An exposed hydrophobic patch ringed by charges poses a chemical problem: a binder has to cover the greasy side chains without burying a charged or polar group that has no partner. The site considered here, on a bacterial MPN domain-containing protein, was of this kind, and the binder was a nanobody. The structures and all effects on binding came from a prediction model, so they are plausible guesses and were never measured.

Target sequence: MAEMRFLDREHFRVMLLNTKNQVLRIETVSIGTLSSSQVHPRELFKFAVKNSAAAIILVHNHPSGEPTPSREDIDITGRLADAGKIMGIEVLDHIIIGDGKFVSFKEKGLL

Starting nanobody: QVQLQESGGGLVQAGGSLRLSCAASGNISNIVKMGWYRQAPGKEREFVAAILWDGSTNYADSVKGRFTISRDNAKNTVYLQMNSLKPEDTAVYYCASLGRDYWGQGTQVTVSS

Backbone model:
């Protein structure tokens, strides 16, 4: 799995997991400031279903190095988690990567 | 499902050190996040530390500077080095992956004053 902390733009990626929580595949969903208009549950879960994902993890970086979630990060995560419950493909976490540190939505109680 | 086994707990005096181990039955290089959690009697389980695939770490404020999480990919093992232990660190310590509750039996850490 490639490092994301050095990317100079925001990359939003989905990691598709098998039943052992090992990464099957990584897909870049958008590049640039995270926006609900660029992240569509239908397309993300279509990709997850096509690739037989048991679960997914959302990951993106903050080029500033500060991993604190924005309001948009929280809103998008909630919508994707709700869609995952309906689709039967759980969103296990959303990880925001800073410079040598990270935030986990699961650990912060935001997911 | 990856099986996780905690070990290394015990009784130690305040100010002492312990190293906990979390051995995985499968390859951990493909696991996004590994972490340690703890639960004291009568309290909710709380986050202690986590490490990502790229070596990035996160610590609870109560253990920052005293505890160090690390991983050894060759041994498929994650460690928690606990220094300057306090009675407040007394708990059952659990290893988990990705924040899902793949909890084993845990390992008891008891810090006497």
């Amino acid at each position: 799995m490639a490092e994301m902390r050095f990317l100079d733009r925001e990359h939003f990626r989905v990691m598709l997991l098998n039943t052992k929580n090992q990464v099957l595949r990584i897909e870049t969903v958008s590049i640039g400031t995270l926006s609900s208009s660029q992240v569509h549950p239908r397309e993300l879960f279509k990709f997850a279903v096509k690739n037989s994902a048991a679960a997914i993890i959302l990951v993106h970086n903050h080029p500033s190095g500060e991993p604190t979630p924005s309001r948009e990060d929280i809103d998008i995560t909630g919508r994707l988690a709700d869609a995952g419950k309906i689709m039967g493909i759980e969103v296990l976490d959303h990880i925001i990567i800073g410079d040598g540190k990270f935030v986990s939505f699961k650990e912060k109680g935001l997911l | 499902q990856v099986q996780l086994q905690e070990s290394g707990g015990g009784l130690v005096q305040a100010g002492g050190s312990l190293r906990l181990s979390c051995a995985a039955s499968g390859n951990i290089s493909n696991i996004v996040k590994m972490g340690w959690y703890r639960q004291a009697p009568g309290k909710e389980r709380e986050f202690v530390a986590a490490i990502l695939w790229d070596g990035s770490t996160n610590y609870a404020d109560s253990v920052k500077g005293r505890f160090t999480i690390s991983r050894d990919n060759a041994k498929n093992t994650v460690y928690l080095q606990m220094n300057s232990l306090k009675p407040e660190d007394t708990a059952v310590y659990y290893c988990a992956s990705l924040g899902r509750d793949y909890w084993g039996q845990g390992t008891q850490v008891t810090v006497s004053s």

Residues are numbered sequentially along each chain, without an antibody numbering scheme. At the start, the binder's V32, L52 and W53 covered hydrophobic strand residues of the target, among them M15, I57, I95, I97 and F102. Binder K33 paired with the target's D93 and E107, while binder N30 and I31 lay along the target loop around Q22. This nanobody was the first working design, and each mutant was built from the working design and compared with it.

S56Y, in CDR2, ranked far worse. The serine had only grazed the target's R5, G100, K101 and F102, and with tyrosine no reliable pose emerged. Those light contacts did not explain so large a loss.

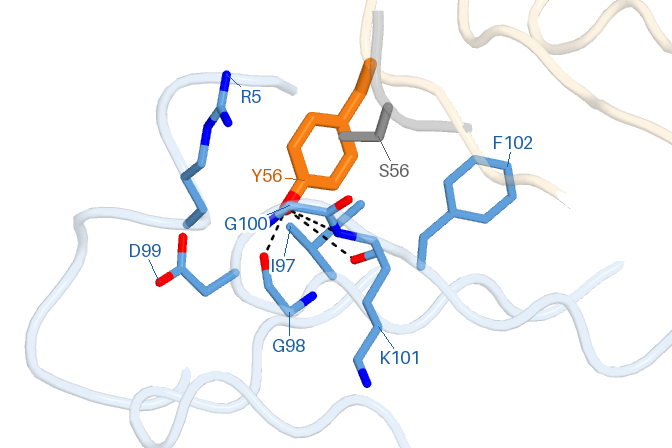
S56Y near target R5, G100, K101 and F102, with the old side chain in gray, the new one in orange and target residues in blue. Throughout, dashed lines are the polar contacts of just the one model drawn; the description keeps to bonds found in a majority of the models.

With I31T, in CDR1, predicted affinity decreased. Isoleucine had rested against target Q22, whereas threonine only brushed target M1, and binder W53 lost its contact with target I97. The smaller, more polar side chain probably seated the loop less well.

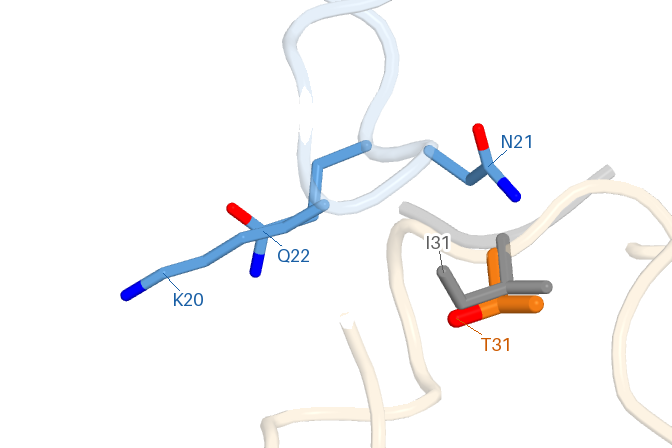
I31T beside target K20, N21 and Q22.

The combination I31A/L52F/S56Y/N58H ranked far worse and gave no dependable pose. It altered the binder's contact with target Q22 and three CDR2 residues around target F102. S56Y alone had already caused a large drop, so little could be learned about the other mutations.

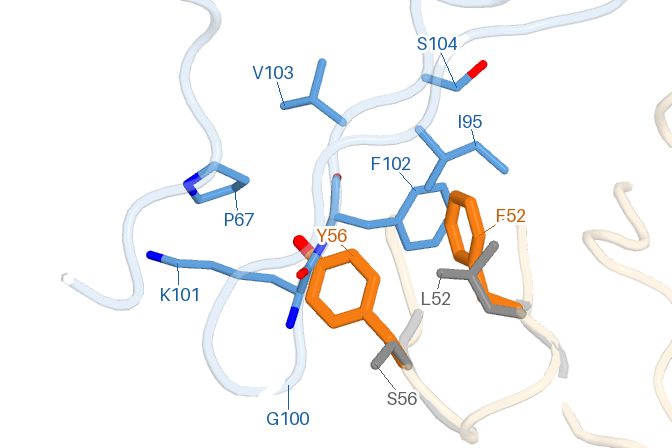
S56Y and L52F laid onto the earlier pose, near target I95, K101 and F102.

K33V brought a large decrease in predicted affinity. This CDR1 lysine had formed salt bridges with the target's D93 and E107, hydrogen-bonded to S104 and lain against F102. Valine is short and uncharged, and the loss of a credible pose suggested that the two acids needed their positive partner.

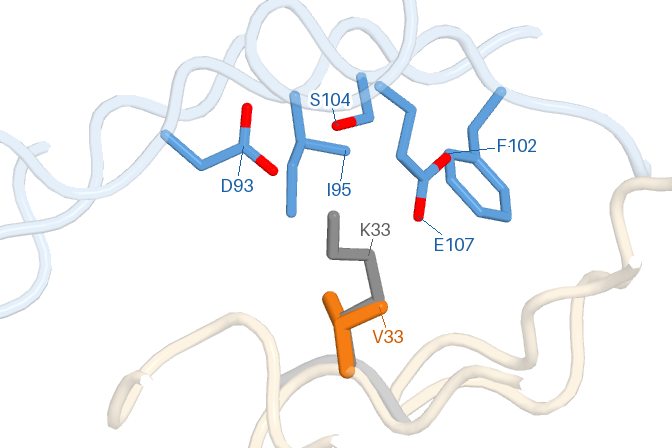
K33V laid onto the earlier pose, with target D93, F102, S104 and E107.

D54R, in CDR2, also ranked far worse, with no trustworthy pose. The aspartate had made only glancing contact with target E3 and I97. A positive charge near target R5 may have been unfavorable, though the contacts did not establish this.

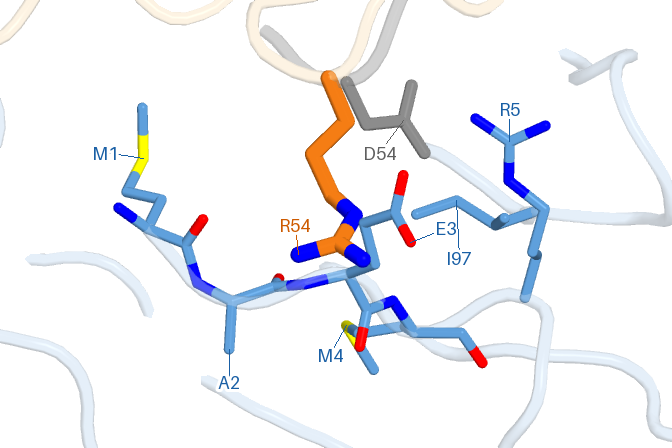
D54R laid onto the earlier pose, near target E3, R5 and I97.

Predicted affinity fell sharply with L52T. Leucine had fitted against the target's I95, I97 and F102, and the mutant could not be placed with confidence. Threonine likely reached too little of this hydrophobic patch while bringing a hydroxyl toward it.

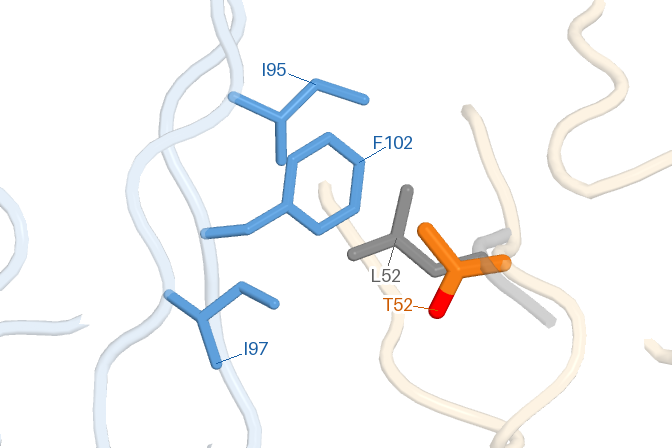
L52T laid onto the earlier pose, facing target I95, I97 and F102.

L98G, in CDR3, ranked better and became the working design. Leucine had pressed on target N21 and I57, while glycine scarcely reached I57. Elsewhere, binder N58 gained a hydrogen bond to the backbone of target F102, and binder W53 lost contact with target I97. Removing the side chain may have let the nanobody settle differently, a reminder that a contact is not necessarily a benefit.

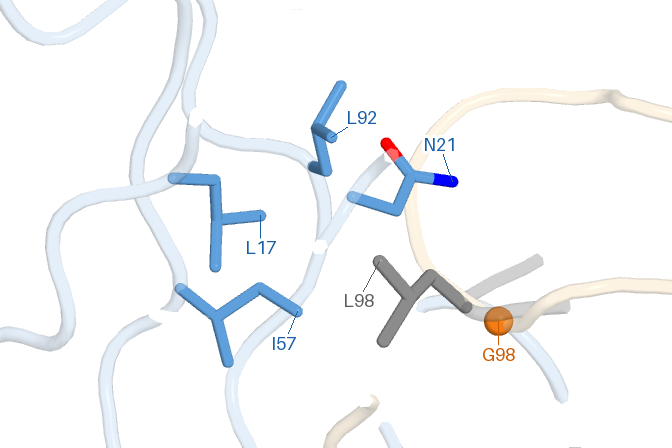
L98G near target N21, I57 and L92.

On this new background, S56W ranked far worse. The serine now lay against target F102, and tryptophan, like tyrosine before it, gave no reliable pose. An aromatic ring introduced alone at this position had again been poorly tolerated, for reasons the contacts left unclear.

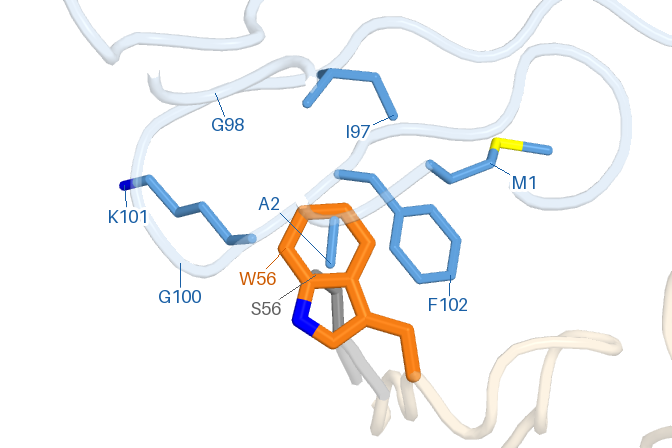
S56W among target I97, G100, K101 and F102.

R100M, in CDR3, decreased predicted affinity greatly. In the working design, the arginine formed a salt bridge with target E90, hydrogen-bonded to the backbone of A54 and leaned on L92. Methionine could supply neither polar interaction, which may explain why no convincing pose was found in this setting.

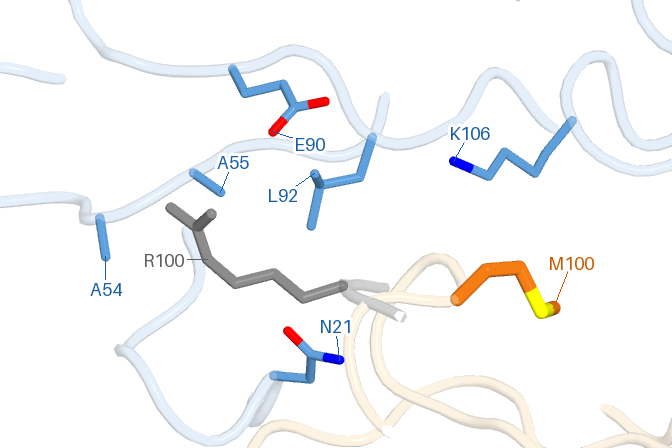
R100M laid onto the earlier pose, near target A54, E90 and L92.

Predicted affinity increased with G26M, in CDR1, and the mutation was carried forward. Glycine had made no consistent contact, and methionine only skimmed target K20 and Q22. Farther away, binder W53 picked up target M4 and I97, and the backbone of binder D54 hydrogen-bonded to target R5, while the hydrogen bonds from binder K33 to target S104 and binder N58 to target F102 disappeared. The benefit was therefore probably indirect, perhaps a change in how the loops sat.

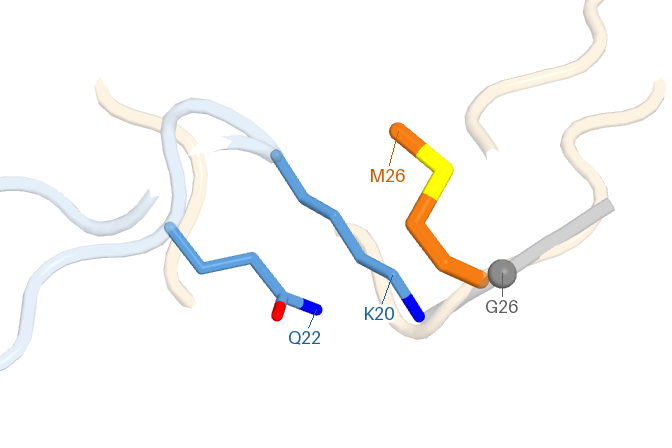
G26M near target K20 and Q22.

K33N ranked far worse and left no dependable pose. The lysine had still been bridging the target's D93 and E107, with its long chain against I95 and F102. Since polar asparagine did not substitute any more than nonpolar valine had, the position seemed to require charge, reach or both.

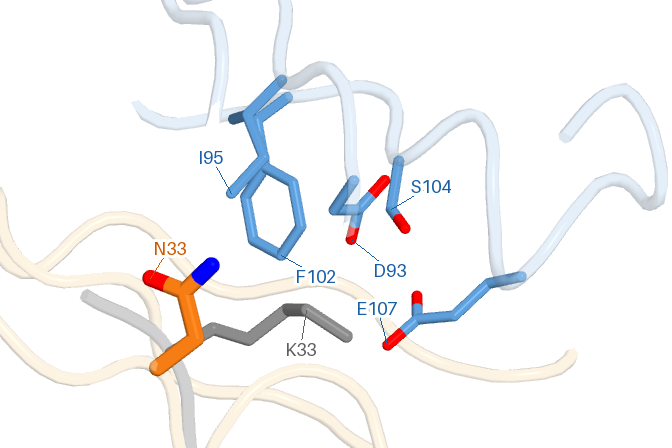
K33N laid onto the earlier pose, with target D93, I95, F102 and E107.

With S97A, in CDR3, the design ranked worse. Serine had only brushed target N21, whereas alanine hydrogen-bonded to it through the backbone. Binder K33 regained its bond to target S104, but binder D54 lost its bond to target R5. These exchanges did not clearly account for the decline.

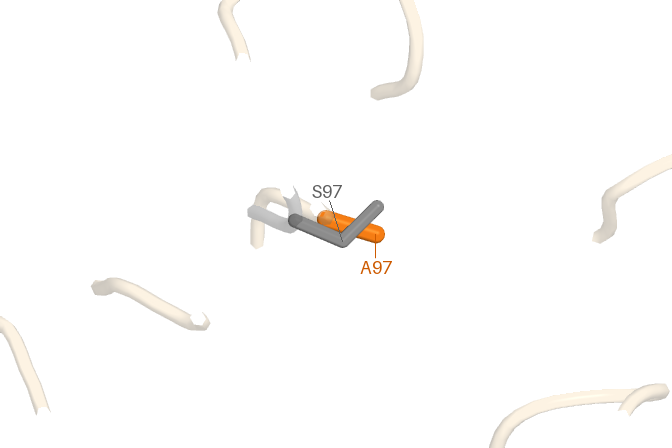
S97A, with no target residue close enough to be drawn.

L52N produced a large decrease in predicted affinity. Leucine had covered target I95 and F102, but asparagine held no steady contact and the nanobody adopted a different pose. Together with the threonine result, this suggested that the patch disfavored polar side chains.

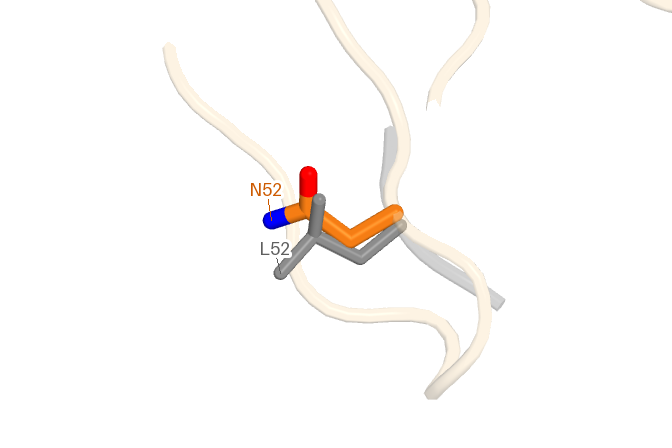
L52N, with the old binder laid onto the new pose and no target residue close enough to be drawn.

D54F/S56W/R100D/D101T ranked better and became the working design. In CDR2, F54 traded the backbone hydrogen bond with target R5 for contact with M1 and A2. Where serine had touched target G100 and K101, W56 also spread across R5, I97 and F102. In CDR3, R100 had by then only grazed target K106; D100 lay against that lysine, a plausible charge match, although no salt bridge was seen. T101, like the aspartate it replaced, stayed at the fringe near target L92.

Elsewhere, binder N58 recovered its hydrogen bond to the backbone of target F102, binder K33 moved off target I95 and F102, and binder W53 lost a hydrogen bond to target A2. Broader aromatic coverage may have helped, but no single mutation could be credited. S56W alone had ranked far worse on an earlier background, so its effect apparently depended on the rest of the sequence.

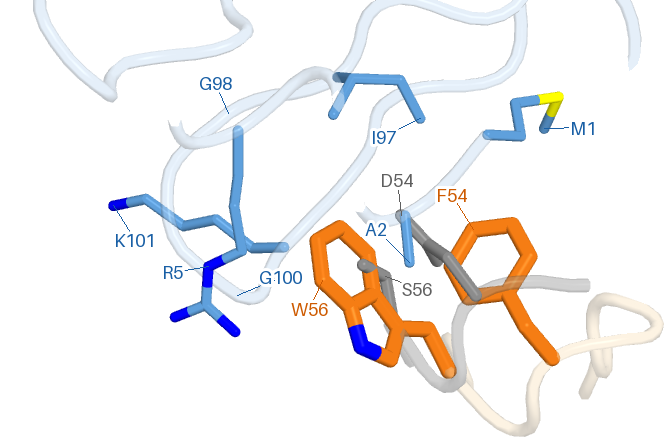
S56W and D54F near target M1, A2, R5, I97, G100 and K101.

I31F ranked far worse. Phenylalanine touched target N21 and Q22 just as isoleucine had, and binder W56 gained contact with target A2. However, binder V2 lost target K20 and binder Y102 lost target N21. The bulkier ring may have pushed these neighbors away from the target loop.

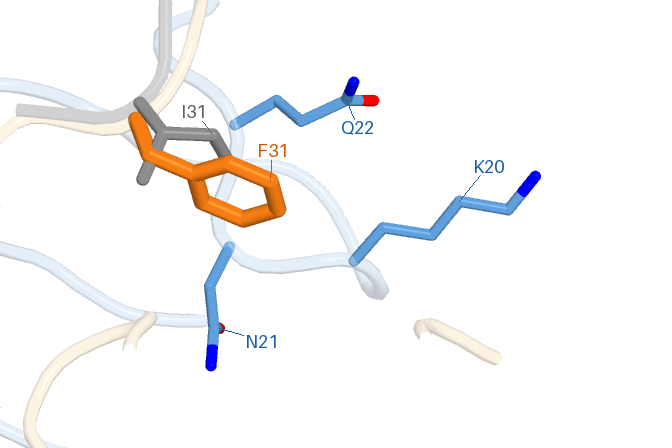
I31F beside target K20, N21 and Q22.

Predicted affinity decreased steeply with L52V/W56Y/S97D/G98F. V52 kept leucine's contact with target F102, while Y56 hydrogen-bonded to the backbone of target G100 but no longer covered R5 or I97. D97 turned a light touch on target N21 into a hydrogen bond. F98, replacing a glycine that made little contact, bonded to N21 through its backbone and pressed on target I57, L92 and D93. Among other shifts, binder F54 left target M1 for I97, and binder Y102 lost target N21. Restoring bulk at position 98 may have undone the benefit of glycine, but the four mutations could not be separated.

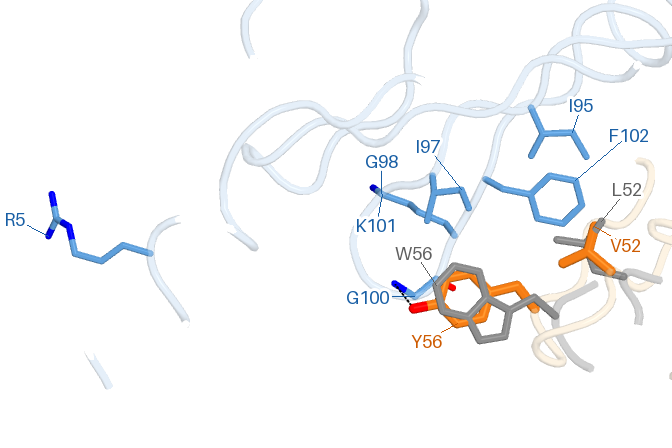
W56Y and L52V near target R5, I95, I97, G100 and F102.

The best design overall carried G26M/D54F/S56W/L98G/R100D/D101T. It ranked far better than the starting nanobody, and its predicted interface was confident.

Final nanobody: QVQLQESGGGLVQAGGSLRLSCAASMNISNIVKMGWYRQAPGKEREFVAAILWFGWTNYADSVKGRFTISRDNAKNTVYLQMNSLKPEDTAVYYCASGGDTYWGQGTQVTVSS

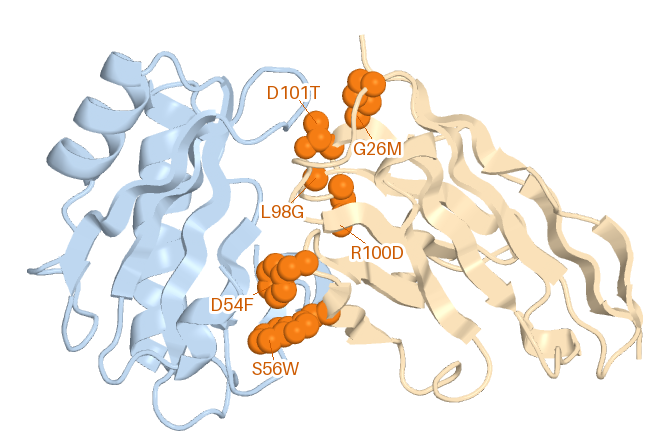
The whole final complex, with the target in pale blue, the binder in pale orange and side chains that differ from the start as orange spheres.

Taken together, the predictions favored a long, positive side chain at binder position 33, paired with the target's D93 and E107, and a hydrophobic leucine at 52 against target F102. Binder V32 and W53 covered the area around target M15, though neither was varied. Along the target loop from K20 to V23, the preferred arrangement had a medium-sized aliphatic residue at binder 31, with binder V2, N30 and Y102 also in contact. Glycine was favored over leucine at 98, and methionine over glycine at 26. Aromatics at 54 and 56 covered the target's N-terminus and its I97 to F102 stretch, but were favored only as a set with D100 and T101.

The changes to avoid, on these predictions, were short neutral residues at 33, polar ones at 52, threonine or phenylalanine at 31 and, as lone mutations, arginine at 54, an aromatic at 56, alanine at 97 or methionine at 100.